# Mutations at the interface between a nanobody and Cse3

A leucine on a helix of the CRISPR-associated protein Cse3, from Actinomycetes, offered a hydrophobic point around which side chains from a nanobody's CDR1 and CDR2 loops gathered. This nanobody was the starting design, and each mutant was made from, and compared with, the best design so far. All structures were predicted, and every effect on binding was judged from the modelled interface rather than measured.

Target sequence: MYLTRAYLNPRRQGAIKLLGNPRALHALIMGCFPDQPPTPPGQTPPRVLWRLDADDVRRPVLWTVSPTRPDYTQLIEDAGWPAAQTPQWESKPYTPLLDRIETGQRYAFRLTASPTYRTASPAPDQRGRRLPHTTARHQLRWLTDKALKHGFTIPPAGAPDDIGPDGEVPLRLQLRHRGKNTFGKRDHKDKPIRVALTTATYEGALDVTDPQALRALLTTGIGQGRAYGCGLLTLARLNK

Starting nanobody: EVQLVESGGGLVQAGGSLRLSCVASGITLSSQQMAWYRQPPGNERDWVATILDSKKGIADSVKGRFTVSRDNAKNTLYLQMNSLEPEDTATYYCWDQNSLIWGQGTLVTVSS

The target's leucine, Leu148, was met by the binder's Gln33, Thr50 and Leu52. The binder's Trp95 and Trp102 rested on target loop residues Pro156 and Val169, while its framework Trp47 covered the target's Thr103, Gly104, Asp207 and Thr209.

## I58R + L100T

In the binder, Ile58 of CDR2 only grazed target Thr103, whereas Leu100 of CDR3 lay against target Glu168 and Leu171 and shared a backbone hydrogen bond with Val169. Computed binding went down sharply, and the starting design was retained. The mutant could not be placed reliably on Cse3. A short, branched threonine may have covered the loop poorly, but the arginine could also have been responsible.

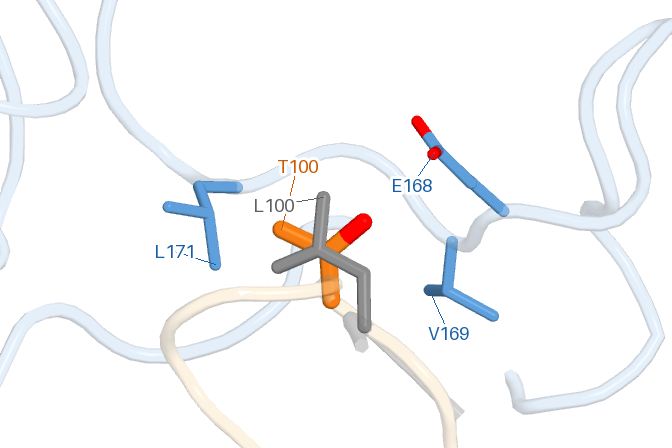
The L100T mutation is shown with the old side chain in gray, the new one in orange, and target Glu168, Val169 and Leu171 in blue. Here and below, any dashes link polar atoms that lie close in one sampled model; a bond that most other predictions lack is treated as absent in the text.

## L52K + G57K

Lysines replaced two CDR2 residues: Leu52, which leaned on target Leu148, and Gly57, which scarcely reached target Thr209. Computed binding went up, and both mutations were carried forward. Lys52 kept the Leu148 contact, presumably through its aliphatic stem, while Lys57 lay on Thr209 and formed a salt bridge with target Asp210. Elsewhere, binder Ile101 met target Glu168, and binder Arg45 left target Pro160. The added reach at position 57 was a plausible benefit, although neither lysine was tested alone.

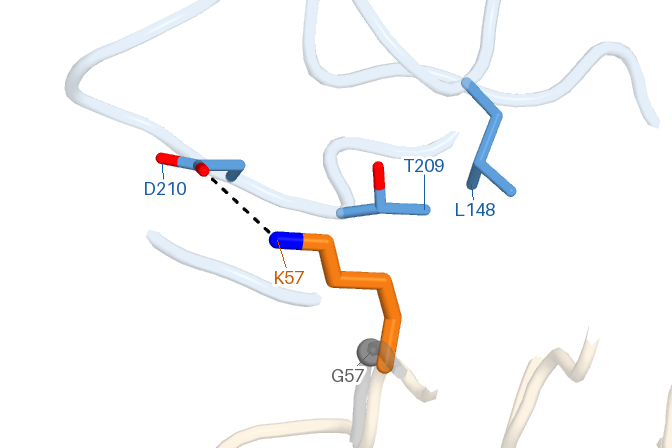
G57K is shown with target Leu148, Thr209 and Asp210.

## K52R + L100Q

This mutant altered the binder's Lys52, on target Leu148, and Leu100, on target Glu168 and Leu171. The result was a large fall in computed binding, and neither mutation was kept. With no dependable pose, the cause remained uncertain, though a polar amide may have been a poor substitute for leucine beside Leu171.

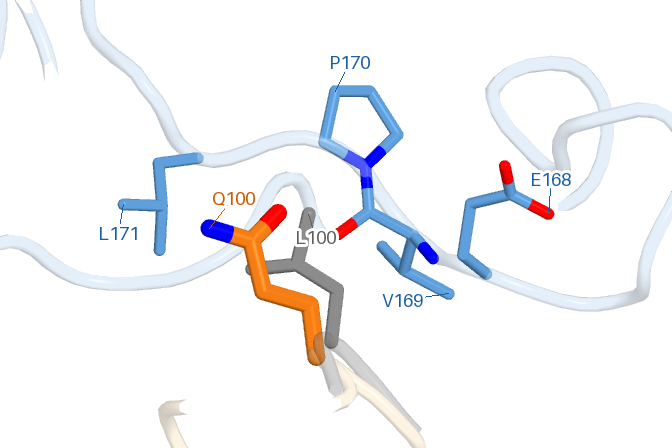
L100Q is laid onto the earlier design's pose, beside target Glu168, Val169, Pro170 and Leu171.

## T50Y + I58Y

The binder's Thr50, which touched target Leu148, and Ile58, at the edge of target Thr103, both became tyrosine. Computed binding dropped steeply, leaving the best design so far unchanged. No convincing complex emerged. An aromatic ring may have been too large for the space that threonine occupied.

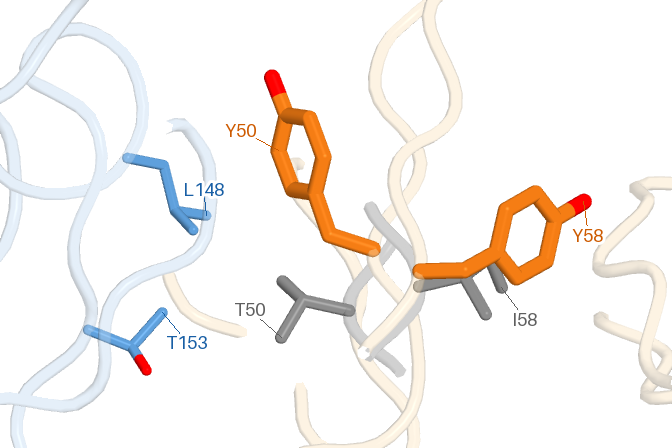
T50Y and I58Y appear with target Leu148 and Thr153.

## I58V + L100T

Here the binder's Ile58, marginally in contact with target Thr103, was trimmed to valine, and threonine again replaced Leu100 against target Glu168 and Leu171. Computed binding went far down, and the pair was discarded. The binder's position was again unresolved. Because the valine was a conservative change and L100T had now appeared in two large losses, suspicion fell mainly on the threonine.

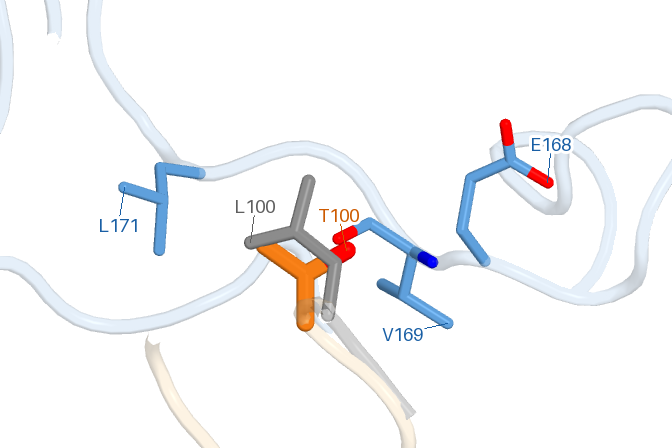
L100T is superimposed on the earlier design's pose, with target Glu168, Val169 and Leu171.

## S30R + L100R

Arginine was introduced at the binder's Ser30, a CDR1 residue without a stable target contact, and at Leu100, beside target Glu168 and Leu171. Computed binding rose, making this the best design so far. Arg100 preserved leucine's packing and backbone pairing, and added a salt bridge to Glu168 and a hydrogen bond to the backbone of target Val169. The binder's Arg45, Tyr93 and Trp102 gained contact with target Pro160, while Ile101 lost Glu168. Since Arg30 found no steady partner, the likelier contributor was Arg100, whose long stem and charged tip suited a loop both hydrophobic and acidic.

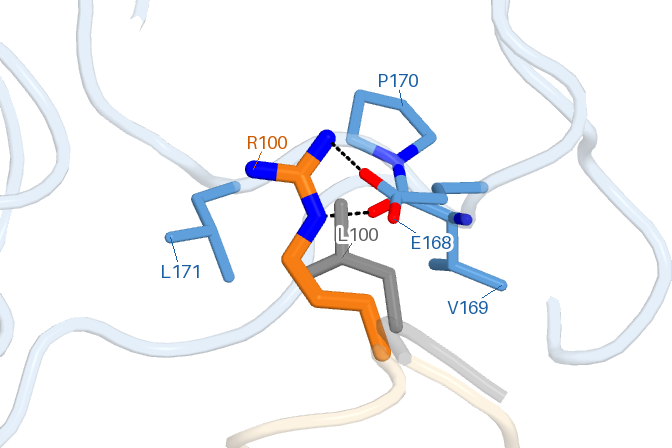
L100R is shown against target Glu168, Val169, Pro170 and Leu171.

## S99G + R100M

In CDR3, glycine replaced Ser99, which brushed target Glu168, and methionine replaced Arg100, the salt-bridge partner of that glutamate. Computed binding held about level, and the mutations were not adopted. Met100 lost the salt bridge but kept the backbone bond to target Val169 and settled on Pro170, while binder Gln97 gained a hydrogen bond to the backbone of target Ile154. These contacts may have compensated, suggesting that a charge at position 100 was not essential.

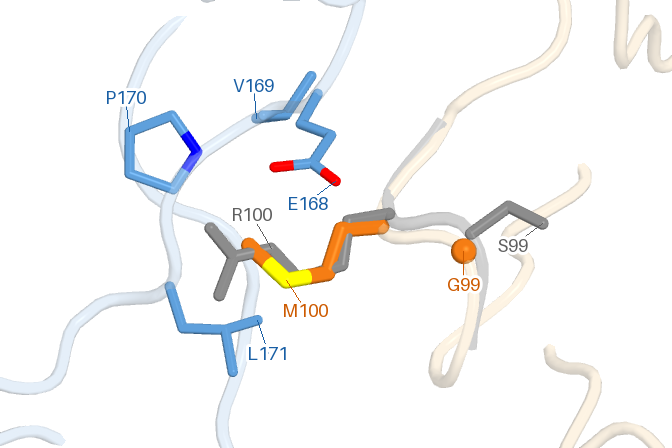
R100M and S99G are drawn with target Glu168, Val169, Pro170 and Leu171.

## T50Q + R100K

The binder's Thr50, next to target Leu148, became glutamine, and Arg100, on target Glu168 and Leu171, became lysine. Computed binding went down heavily, so the earlier residues stayed. There was no trustworthy pose to interpret. Lysine preserved the charge, which pointed toward crowding at position 50, although the loss of arginine's hydrogen-bonding geometry could have contributed.

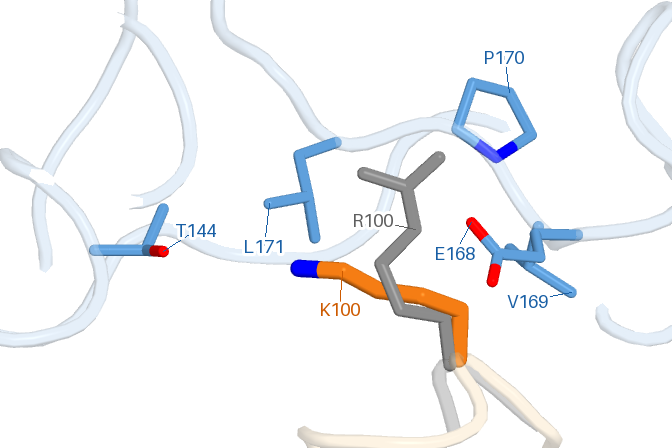
R100K is placed on the earlier design's pose, near target Thr144, Glu168, Val169 and Leu171.

## W95Y + Q97E

Both mutations lay in CDR3, where Trp95 covered target Pro156, Val169 and Leu171, and Gln97 lightly touched target Thr144, Ile154 and Leu171. A large decline in computed binding followed, and the mutant was set aside. The binder adopted a different pose, with Tyr95 hydrogen-bonded and Glu97 salt-bridged to target Arg141. These polar contacts apparently could not replace the broad hydrophobic packing of the indole.

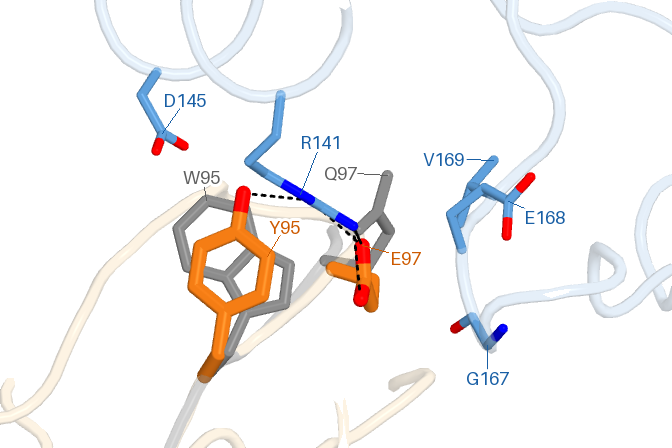
W95Y and Q97E are shown with the old binder laid onto the new pose, near target Arg141, Asp145, Glu168 and Val169.

## T28A + K57A

Alanine replaced the binder's Thr28, which had no lasting target contact, and Lys57, which lay on target Thr209 and paired with Asp210. Computed binding was essentially unchanged, and the best design so far stood. Ala57 still touched Thr209 but lost the salt bridge. Binder Asp60 gained a backbone hydrogen bond with target Thr103, and binder Arg100 a salt bridge with target Asp166. The Asp210 pairing therefore seemed either minor or replaceable.

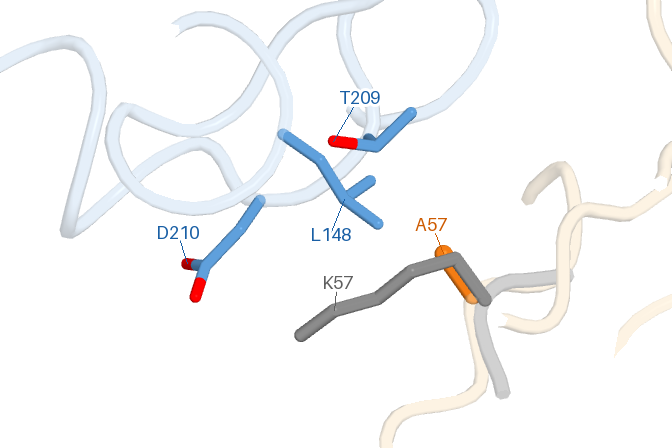
K57A appears beside target Leu148, Thr209 and Asp210.

## T50F + K55R

The CDR2 residues Thr50 and Lys55, both against target Leu148, became phenylalanine and arginine. Computed binding fell a long way, and neither change was retained. The model gave no reliable placement. Tyrosine, glutamine and phenylalanine at position 50 had all accompanied large losses, consistent with a size limit, although each came with a second mutation.

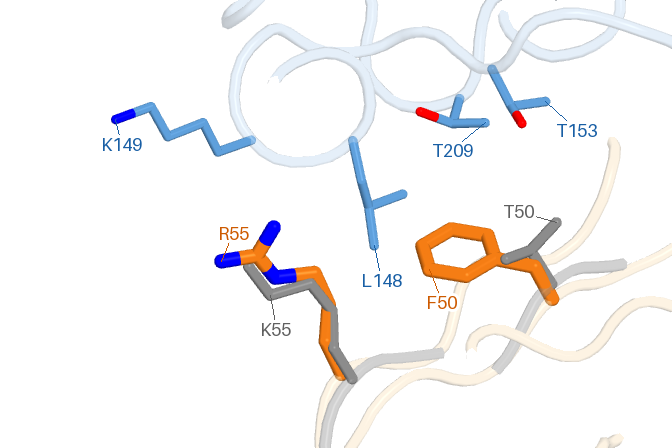
T50F and K55R are shown with target Leu148, Lys149, Thr153 and Thr209.

## M34L + K55I

The binder's Met34, which made no steady contact with Cse3, became leucine, and Lys55, on target Leu148, became isoleucine. Computed binding went up, and this mutant became the best design so far. Neither new side chain touched the target consistently. Binder Asp60 gained the backbone bond to target Thr103, but that bond had also appeared in T28A + K57A without a net benefit, so the contacts did not explain the gain.

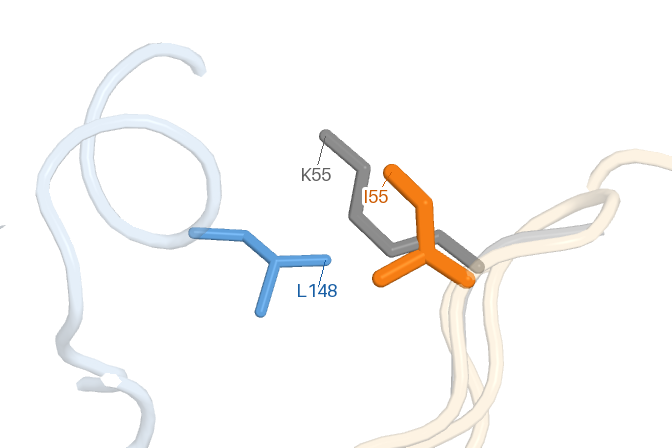
K55I is drawn with target Leu148.

## K52E + Q97S

Glutamate reversed the charge of binder Lys52, on target Leu148, and serine shortened binder Gln97, which skimmed target Thr144, Ile154 and Leu171. Computed binding went down, and the mutations were dropped. Glu52 still rested on Leu148, whereas Ser97 had no stable contact. Either the negative charge or the loss of glutamine's reach could have accounted for the decline.

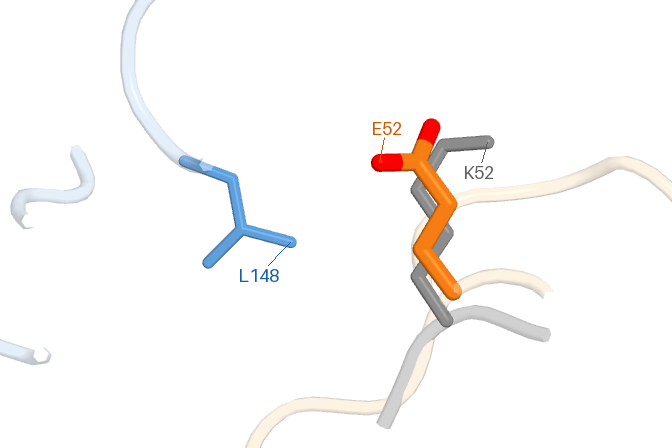
K52E is shown next to target Leu148.

## K57A + R100Q

This mutant changed the binder's Lys57, paired with target Asp210, and Arg100, paired with target Glu168 and resting on Leu171. The drop in computed binding was large, and both basic residues were kept. Ala57 retained only the contact with target Thr209. Gln100 hydrogen-bonded to the backbone of target Val169 but lost the packing and salt bridge. Binder Ile55 met target Leu148, while binder Arg45, Asp60 and Trp102 lost interactions with target Gly158, Thr103 and Pro160, respectively. Since K57A had been tolerated earlier, glutamine was the likelier cause, perhaps because it supplied neither arginine's charge nor methionine's hydrophobic surface.

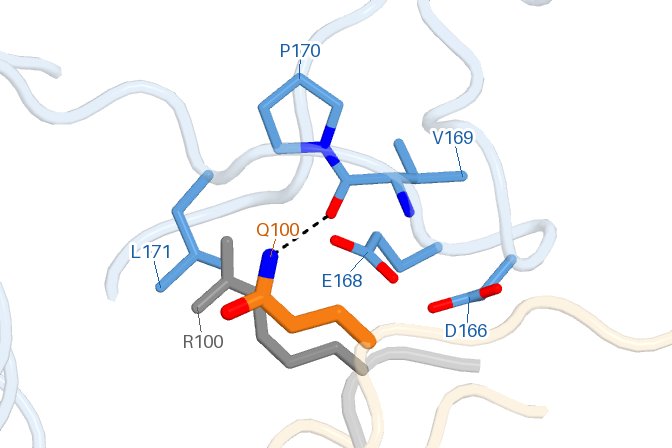
R100Q appears with target Asp166, Glu168, Val169, Pro170 and Leu171.

## Q33N + Q97R

The binder's Gln33, against target Leu148, was shortened to asparagine, and Gln97, loosely touching target Thr144, Ile154 and Leu171, became arginine. Computed binding went down markedly, and the pair was rejected. No pose was predicted with confidence. Asparagine may have fallen short of Leu148, or arginine may have been hard to accommodate near target Arg141.

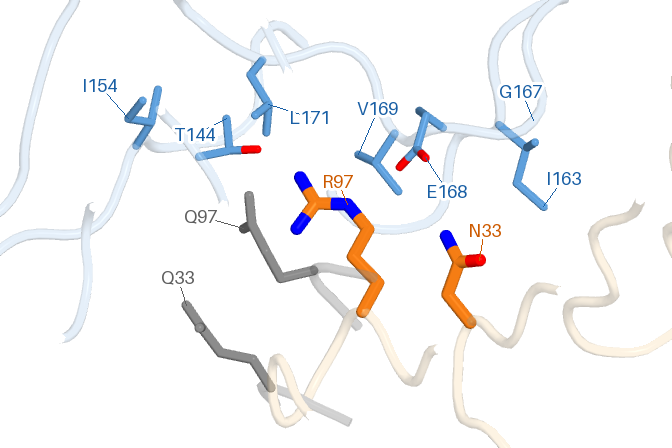
Q97R and Q33N are shown with target residues including Thr144, Ile154, Glu168 and Leu171.

## The design carrying S30R + M34L + L52K + K55I + G57K + L100R

The best design overall was the one obtained with M34L + K55I. Its computed binding was far above that of the starting nanobody, and its interface was predicted with confidence.

Final nanobody: EVQLVESGGGLVQAGGSLRLSCVASGITLRSQQLAWYRQPPGNERDWVATIKDSIKKIADSVKGRFTVSRDNAKNTLYLQMNSLEPEDTATYYCWDQNSRIWGQGTLVTVSS

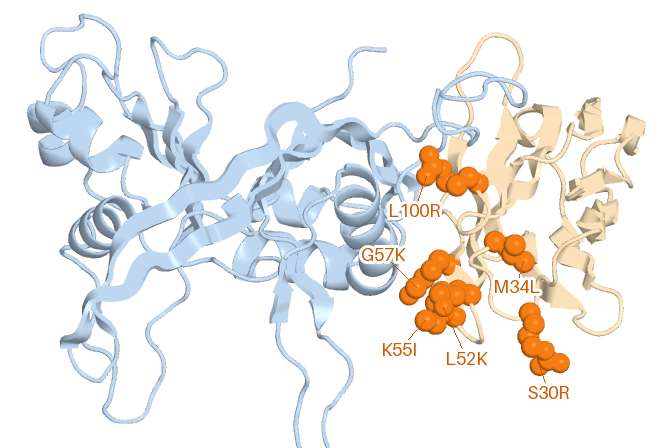
The whole final complex is shown with the target in pale blue, the binder in pale orange, and side chains that differ from the start as orange spheres.

## What the predictions favored

The predictions favored a binder with an intact aromatic face: Trp95 and Trp102 over target Pro156 and Val169, Tyr37 on target Pro155 and Pro156, Tyr93 on target Pro160, and Trp47 between target Thr103 and Thr209. Of these, only Trp95 was mutated, and its replacement alongside Q97E shifted the pose and greatly lowered computed binding.

At binder position 100, they favored a side chain able to pack along the target loop from Glu168 to Leu171. Arginine did so while pairing with Glu168, and methionine was a comparable alternative in the company of S99G. Around target Leu148, the preferred arrangement was Gln33, a small Thr50 and a long-stemmed Lys52. Salt bridges from binder Lys57 to target Asp210 and from binder Glu44 to target Arg172 completed the interface, though the former appeared dispensable and the latter was untested.

The changes to avoid, as far as paired mutations could show, were threonine or glutamine at binder position 100, larger residues at 50 and possibly an acid at 52. Every mutant that altered the binder's Ile58 or Gln97 also lost computed binding, so the predictions favored leaving both in place despite their light contacts.